# Nanobody mutations at a helix and its neighbouring loops on a Turicimonas protein

A helical glutamate, flanked by phenylalanines, marks the site on this target, a pyridoxamine 5'-phosphate oxidase family protein from Turicimonas. The binder is a 121-residue nanobody. All structures and effects on binding described here are computed, not measured.

Target sequence: MNLLRRSILVSSFAASVAPFAFASGTSTEREMRRKDRQLTEEECFYLIRHTPHAVLSTTDNSGTPYGVPVTPILLNGKLYFHCSKAGGRKVDNLRQNERVSLCFIGKDDINQKEFAVDFASVVVAGTAKEITDPQELRKIQLEICKIHAPEAGAKAAEAYFDKGGKGITVWEVTPTKISGKSRNKHLYFGKNKG

Starting nanobody: QVQLVESGGGLVQAGGSLRLSCTASGYISDVLIMAWYRQAPGKERELVAAISLLRNTKYADSVKGRFTISRDNTKNTVSLQMDSLKPEDTAVYYCNALILARDSDPPQNFWGQGTQVTVSS

Predicted complex (target, then binder):
Amino acid sequence: MNLLRRSILVSSFAASVAPFAFASGTSTEREMRRKDRQLTEEECFYLIRHTPHAVLSTTDNSGTPYGVPVTPILLNGKLYFHCSKAGGRKVDNLRQNERVSLCFIGKDDINQKEFAVDFASVVVAGTAKEITDPQELRKIQLEICKIHAPEAGAKAAEAYFDKGGKGITVWEVTPTKISGKSRNKHLYFGKNKG
Amino acid sequence: QVQLVESGGGLVQAGGSLRLSCTASGYISDVLIMAWYRQAPGKERELVAAISLLRNTKYADSVKGRFTISRDNTKNTVSLQMDSLKPEDTAVYYCNALILARDSDPPQNFWGQGTQVTVSS
Repeated sequence: MNLLRRSILVSSFAASVAPFAFASGTSTEREMRRKDRQLTEEECFYLIRHTPHAVLSTTDNSGTPYGVPVTPILLNGKLYFHCSKAGGRKVDNLRQNERVSLCFIGKDDINQKEFAVDFASVVVAGTAKEITDPQELRKIQLEICKIHAPEAGAKAAEAYFDKGGKGITVWEVTPTKISGKSRNKHLYFGKNKG
Repeated sequence: QVQLVESGGGLVQAGGSLRLSCTASGYISDVLIMAWYRQAPGKERELVAAISLLRNTKYADSVKGRFTISRDNTKNTVSLQMDSLKPEDTAVYYCNALILARDSDPPQNFWGQGTQVTVSS
């Protein structure tokens, strides 16, 4: 995963004014203890795009938490993941309680000189909805294939879906809060190490 | 080729309204921030309003309560509804977008060419 590139381009028609950025984790009830570690909302979405696995946290009606890995995609400001229609516990929970979180974790690294962990992570709180419209489900499944397997090509993705897509369900997560943190942020969002 | 195309500028009497629109097109994965800036003659370009992908908004103090920013994430369009216009709002208005392109690792900033808004007294 390459998180090291920075936005450095300005349109040739633009004045030299620096663009605006939104901070993540905008709750005013809880002060961030390490504001120097706060990611912008834009850095959060960058990490989400470049981190293929996230932990999906669900609960049942009794409030028992359950966390499992999923491979979501970002599309038009929402997060989508697919799973088997057979479902299992996460699907049972999603049908009981729409409130979820997704935790995206960049590469952790032990910094032995500083006795610390270098990290980048994003937590997305949101609500989950099953996609049931067949045309929408096909469209989103093809987008998932294109994003996760871009070298396979559109024809292969369509063939894969036509062969096995009926056994798959898709869930849409509408974010309500996003917060990101990093230690040594330049290792994840700075210039490319190459 | 990412392009931003503004529309909706023009001449209006003080107290009137205009609606600006800007659409981003090209190889776009997501438009993370959409914003309007303005520049009056002899002045620095200033932020007017911005809206994030999650629809968090920010406004310049001088336009709060009069201007409303909104976006359509499926069309990658931002709009600025400008009500109760004043002669001091006269400027070239520029669309700005921070875009996560389909084949680019870092998001990049793009600017429109600008649209003139003139408010006569």

Numbering is sequential along each chain rather than by an antibody convention. Mutations are always in the binder, and each design is made from and compared with the template, the best sequence so far.

## CDR2 and the Glu41 helix

Design 1 carries L54G+D105R. Leu54 lies against target Glu41, Phe45, Pro175 and Ile178, and Asp105 in CDR3 against target Tyr46. Once both mutations are in the sequence, predicted affinity is lower. Gly54 keeps only a backbone hydrogen bond to target Glu41, Arg105 finds no stable partner, and the pose moves. Lost packing at either position could be responsible.

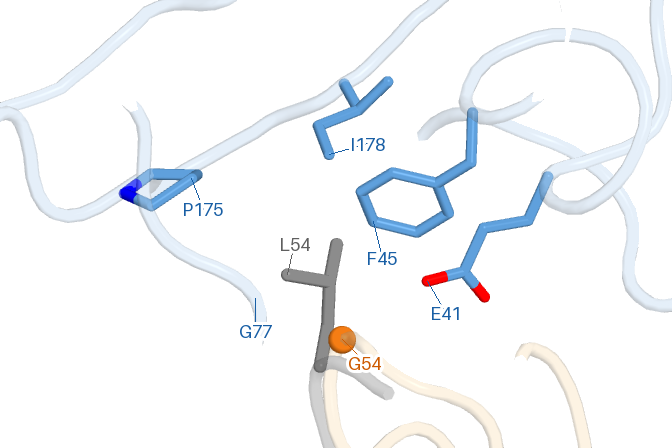
L54G near target Glu41, Phe45, Pro175 and Ile178, with the old side chain gray, the new orange and target residues blue. Dashes in these pictures mark polar contacts in a single prediction; a bond that most other predictions lack is treated as absent in the text.

Design 2 introduces S52D, at a serine that rests on target Phe22 and hydrogen-bonds to target Glu41. This binder greatly underperforms the template in predicted binding. It cannot be placed with confidence, plausibly because a hydrogen-bond donor gives way to a carboxylate facing another carboxylate.

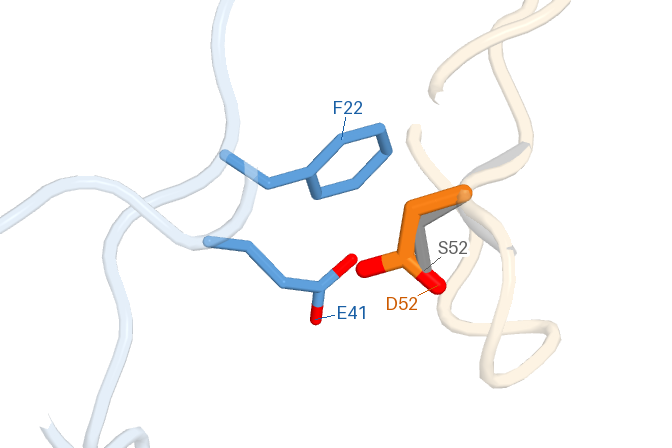
S52D laid onto the earlier pose, with target Phe22 and Glu41.

Design 3 is L53T+L98V. Leu53 contacts target Phe45 and Gly77, while Leu98 in CDR3 contacts target Glu42. Relative to the template, computed affinity is lowered. Thr53 retains its neighbours, but Val98 has no lasting contact. Both side chains are shorter and may fill the interface less well, although their effects are not separated.

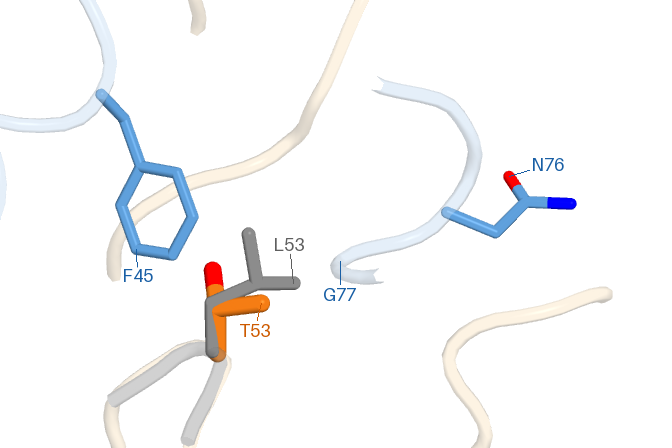
L53T with target Phe45, Asn76 and Gly77.

## CDR1 and CDR3

Design 4 combines S29Y+N96L. Ser29 in CDR1 only grazes target Arg49, as Asn96 in CDR3 does target Pro19. Following these mutations, the modelled complex is more stable, and it becomes the template. Tyr29 hydrogen-bonds to target Arg49 and lies against it and Ile147, whereas Leu96 just brushes target Ala18. Elsewhere, Leu54 and Lys58 gain hydrogen bonds, and Pro107 meets target Phe13. Tyrosine suits an arginine's flat, polar head, but the credit belongs to the pair of mutations.

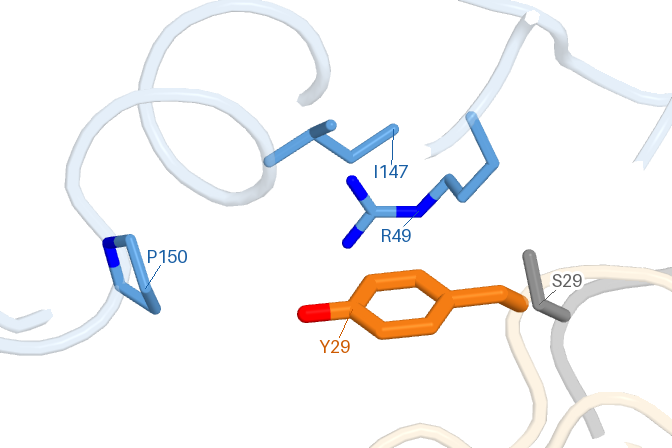
S29Y with target Arg49, Ile147 and Pro150.

Design 5 makes L32N in CDR1, where the leucine lightly touches target Glu42 and Phe45. Predicted binding is far worse than that of the template. No reliable pose emerges. Such light contacts do not explain the loss; the leucine may support the loop's shape.

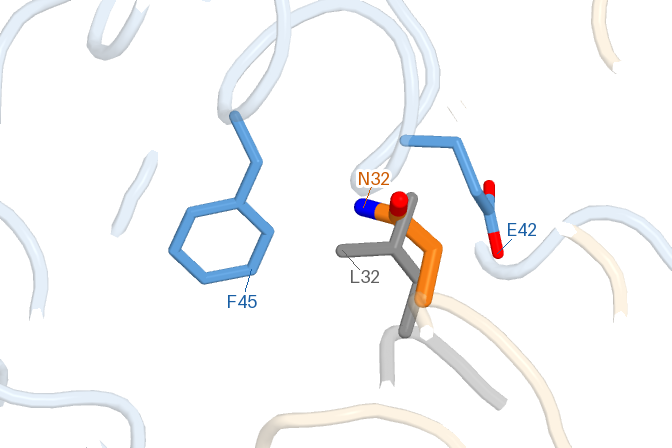
L32N with target Glu42 and Phe45.

Design 6 tests P107G, at a CDR3 proline resting against target Phe13 and Tyr46. With this mutation, the modelled hold on the target loosens. Gly107 only skims target Ala14 and Tyr46, and Leu98 parts from target Val17. Glycine probably sacrifices both a ring that fits against aromatics and the stiffness of the loop.

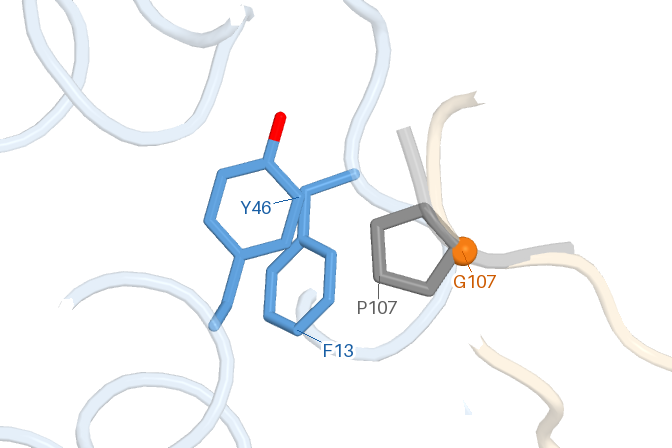
P107G with target Phe13 and Tyr46.

## The helix face and adjoining strands

Design 7 carries L54T. Leu54 contacts target Glu41, Phe45, Pro175 and Ile178, and its backbone now bonds to that glutamate. Once threonine is in place, predicted affinity is essentially unchanged, and the template stays. Thr54 no longer reaches target Pro175 or Ile178, but its hydroxyl and the Leu53 backbone both bond to target Glu41. These polar gains may offset the lost packing and a lost Tyr29 hydrogen bond.

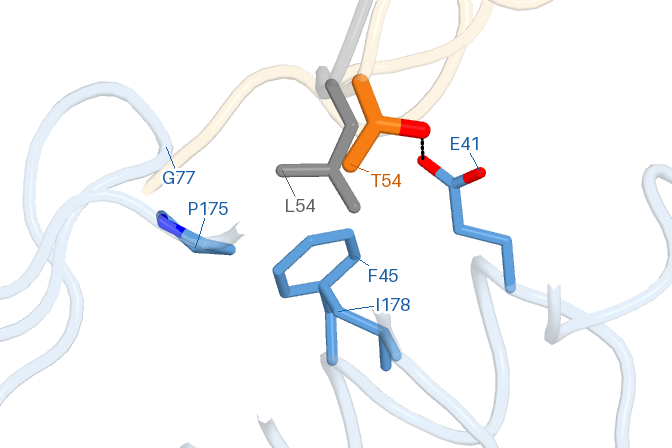
L54T with target Glu41, Phe45, Pro175 and Ile178.

Design 8 combines I33L+R102Y. Ile33 in CDR1 sits against target Phe22 and Glu42, and Arg102 in CDR3 forms a salt bridge with target Glu143. This binder roughly matches the template in computed binding and is not carried forward. Leu33 adds target Phe20, while Tyr102 hydrogen-bonds to target Glu143 and the Arg49 backbone and lies along Lys146 and Ile147. Losing the salt bridge and hydrogen bonds from Tyr29 and Lys58 may cancel these gains.

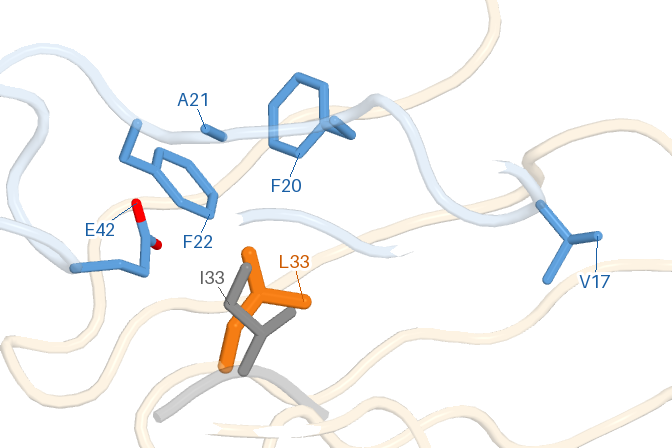
I33L with target Val17, Phe20, Phe22 and Glu42.

Design 9 is D30P. Asp30 in CDR1 contacts target Leu74 and hydrogen-bonds to the backbone of target Asn76. Relative to the template, predicted affinity is sharply lowered. Pro30 keeps only the leucine contact, the pose changes, and the Tyr29 hydrogen bond and Arg102 salt bridge disappear. Removing the carboxylate, and perhaps constraining the backbone, appears to unseat the loop.

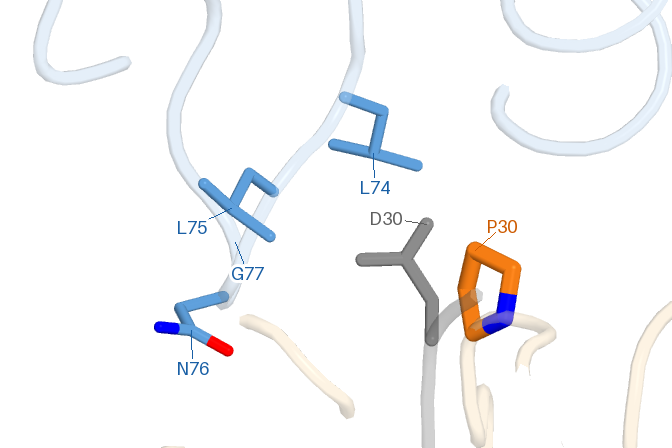
D30P with target Leu74, Asn76 and Gly77.

Design 10 introduces L54M, again at the leucine spanning target Glu41, Phe45, Pro175 and Ile178. Following this mutation, the complex is predicted to be more stable, making it the new template. Met54 retains every contact and extends to target Thr176 and Lys177, while the Leu53 backbone bonds to target Glu41. A longer, flexible side chain probably follows the strand more closely than leucine, covering surface that glycine and threonine leave bare.

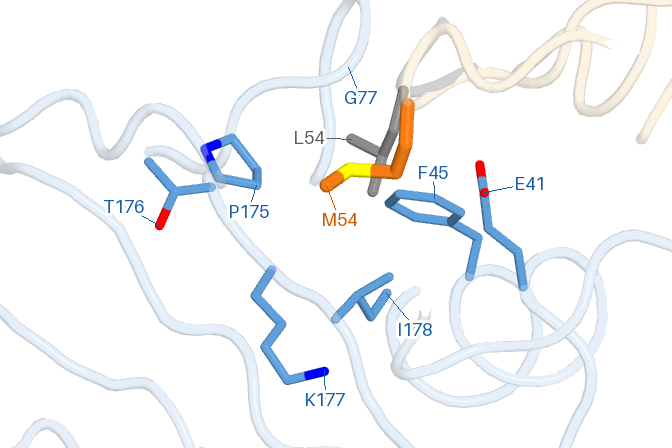
L54M with target Glu41, Phe45 and Pro175 to Ile178.

## Arg49 and the Ser16 loop

Design 11 carries Y29D+L53P. Tyr29 lies against and hydrogen-bonds to target Arg49. Leu53 contacts target Phe45 and Gly77, with its backbone bonded to target Glu41. Computed binding is much worse than that of the template. The pose is uncertain. Aspartate removes the aromatic surface and proline lacks a backbone amide hydrogen, so either could be the cause.

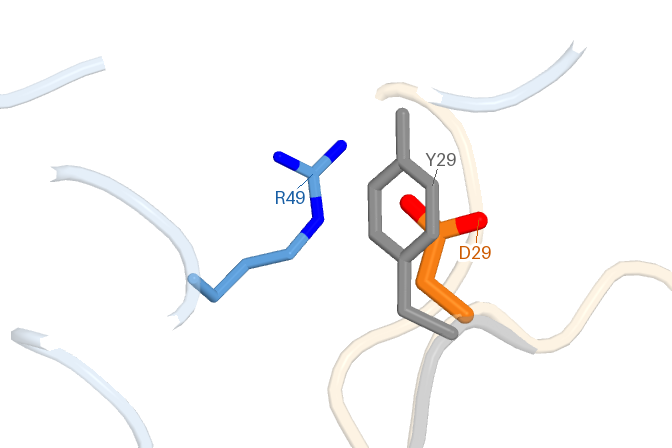
Y29D laid onto the earlier pose, with target Arg49.

Design 12 makes N109D in CDR3, where the asparagine only brushes target Val17, Ala18 and Pro19. With this mutation, the predicted hold tightens, and the design becomes the template. Asp109 hydrogen-bonds to both the backbone and side chain of target Ser16. Asp30 now forms a salt bridge with target Arg49, and Leu98 and Pro106 meet target Phe13. A carboxylate accepts hydrogen bonds well and may pin this target loop against CDR3.

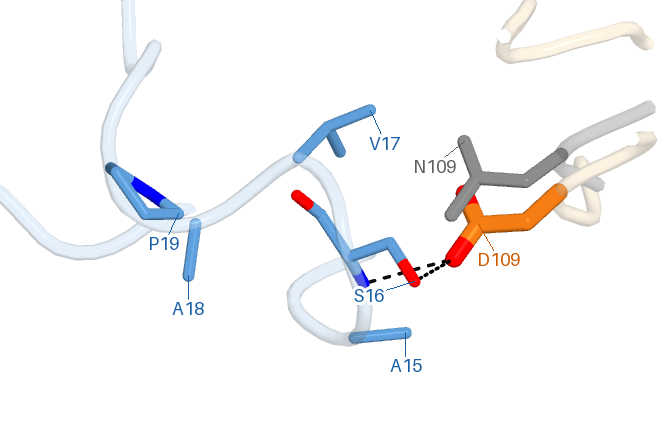
N109D with target Ala15 to Pro19, including Ser16.

Design 13 combines S52D+D109P. Ser52 touches target Phe22 and bonds to target Glu41, while Asp109 holds target Ser16. Once both are replaced, expected affinity is far lower. No dependable pose is found. Proline cannot reproduce the bonds to the serine, but S52D was already very costly alone, so the share of D109P is unknown.

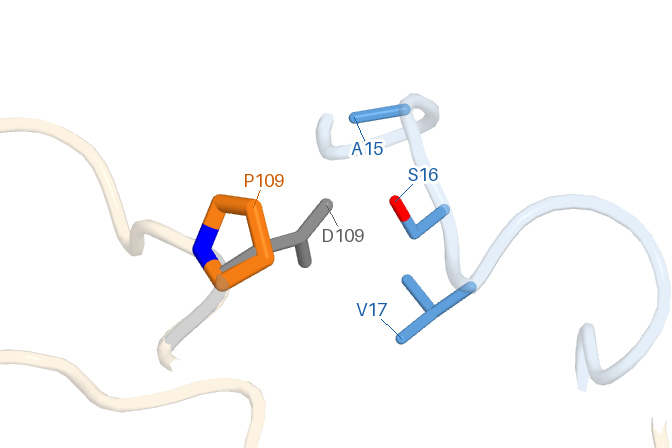
D109P laid onto the earlier pose, with target Ala15, Ser16 and Val17.

## Charged partners on the helix

Design 14 tests D30I, at the aspartate now paired with target Arg49. This binder falls far short of the template in predicted binding. Ile30 settles against target Phe45, Leu74 and Gly77, the pose moves, and Asp105 takes over the arginine. Ile33, Leu53 and Leu98 lose contacts, suggesting that added hydrophobic packing cannot replace the carboxylate's role in positioning the binder.

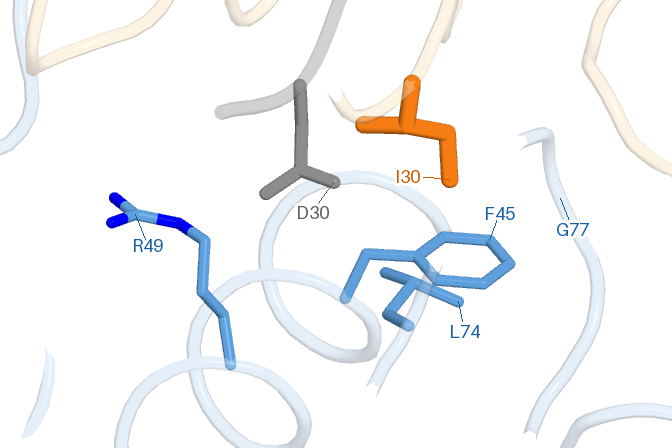
D30I with target Phe45, Arg49, Leu74 and Gly77.

Design 15 is D30N, at the same salt bridge to target Arg49. Relative to the template, computed affinity is greatly lowered. Asn30 bonds to the backbone of target Leu74 and Asn76, the binder shifts, and Tyr29 leaves the arginine. Since asparagine closely resembles aspartate in shape, charge is the likeliest requirement, consistent with the proline and isoleucine results.

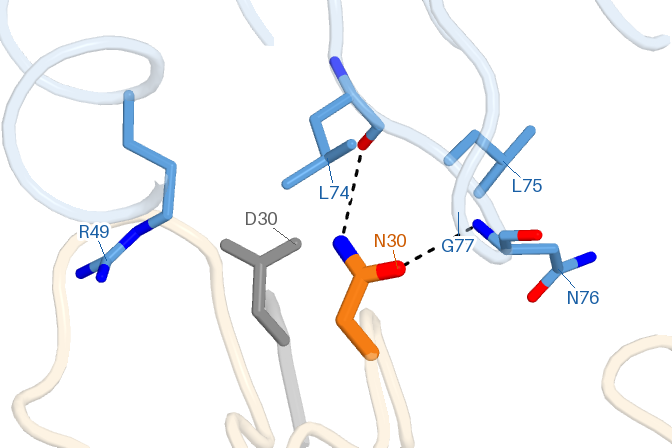
D30N with target Arg49, Leu74 and Asn76.

Design 16 introduces S52Y, at the serine between target Phe22 and Glu41. Following this mutation, the modelled complex is much less stable. Its pose cannot be assigned confidently. Tyrosine keeps a hydroxyl but is probably too bulky; together with the aspartate result, this suggests a need for a small, neutral donor.

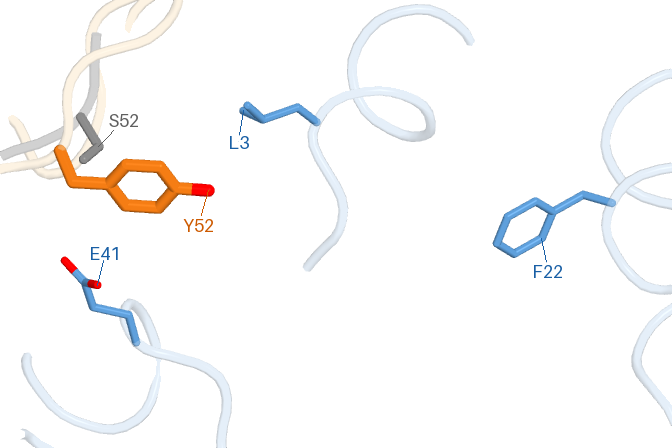
S52Y laid onto the earlier pose, with target Phe22 and Glu41.

## What the target favors

Design 12 is the best overall, carrying S29Y+L54M+N96L+N109D. It is predicted to bind far better than the starting nanobody, through a confidently modelled interface.

Final nanobody: QVQLVESGGGLVQAGGSLRLSCTASGYIYDVLIMAWYRQAPGKERELVAAISLMRNTKYADSVKGRFTISRDNTKNTVSLQMDSLKPEDTAVYYCLALILARDSDPPQDFWGQGTQVTVSS

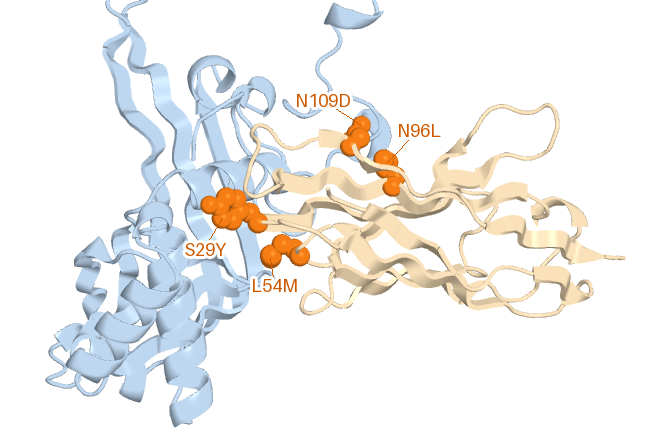
The final complex, with the target pale blue, the binder pale orange and the mutated side chains as orange spheres.

The predictions favor a binder that surrounds target Glu41 with hydrogen-bond donors: a small serine at 52, Asn56, and the backbone at 53 and 54. A long, flexible hydrophobic side chain at 54 extends this anchor onto the target strand from Pro175 to Ile178. Target Phe20 and Phe22 rest on Ile33, Ala35, Tyr37, Leu47 and Ala50, largely untested here.

Aspartates are favored at 30, facing target Arg49, and at 109, facing target Ser16. Proline at 107 suits target Phe13 and Tyr46. Tyrosine at 29 and leucines at 53, 96 and 98 are also preferred, though only on evidence from paired mutations.

The predictions argue against acidic or bulky residues at 52, removal of the charge at 30, asparagine at 32 and glycine at 107. New contacts alone do not imply better predicted binding when they displace those already holding the pose.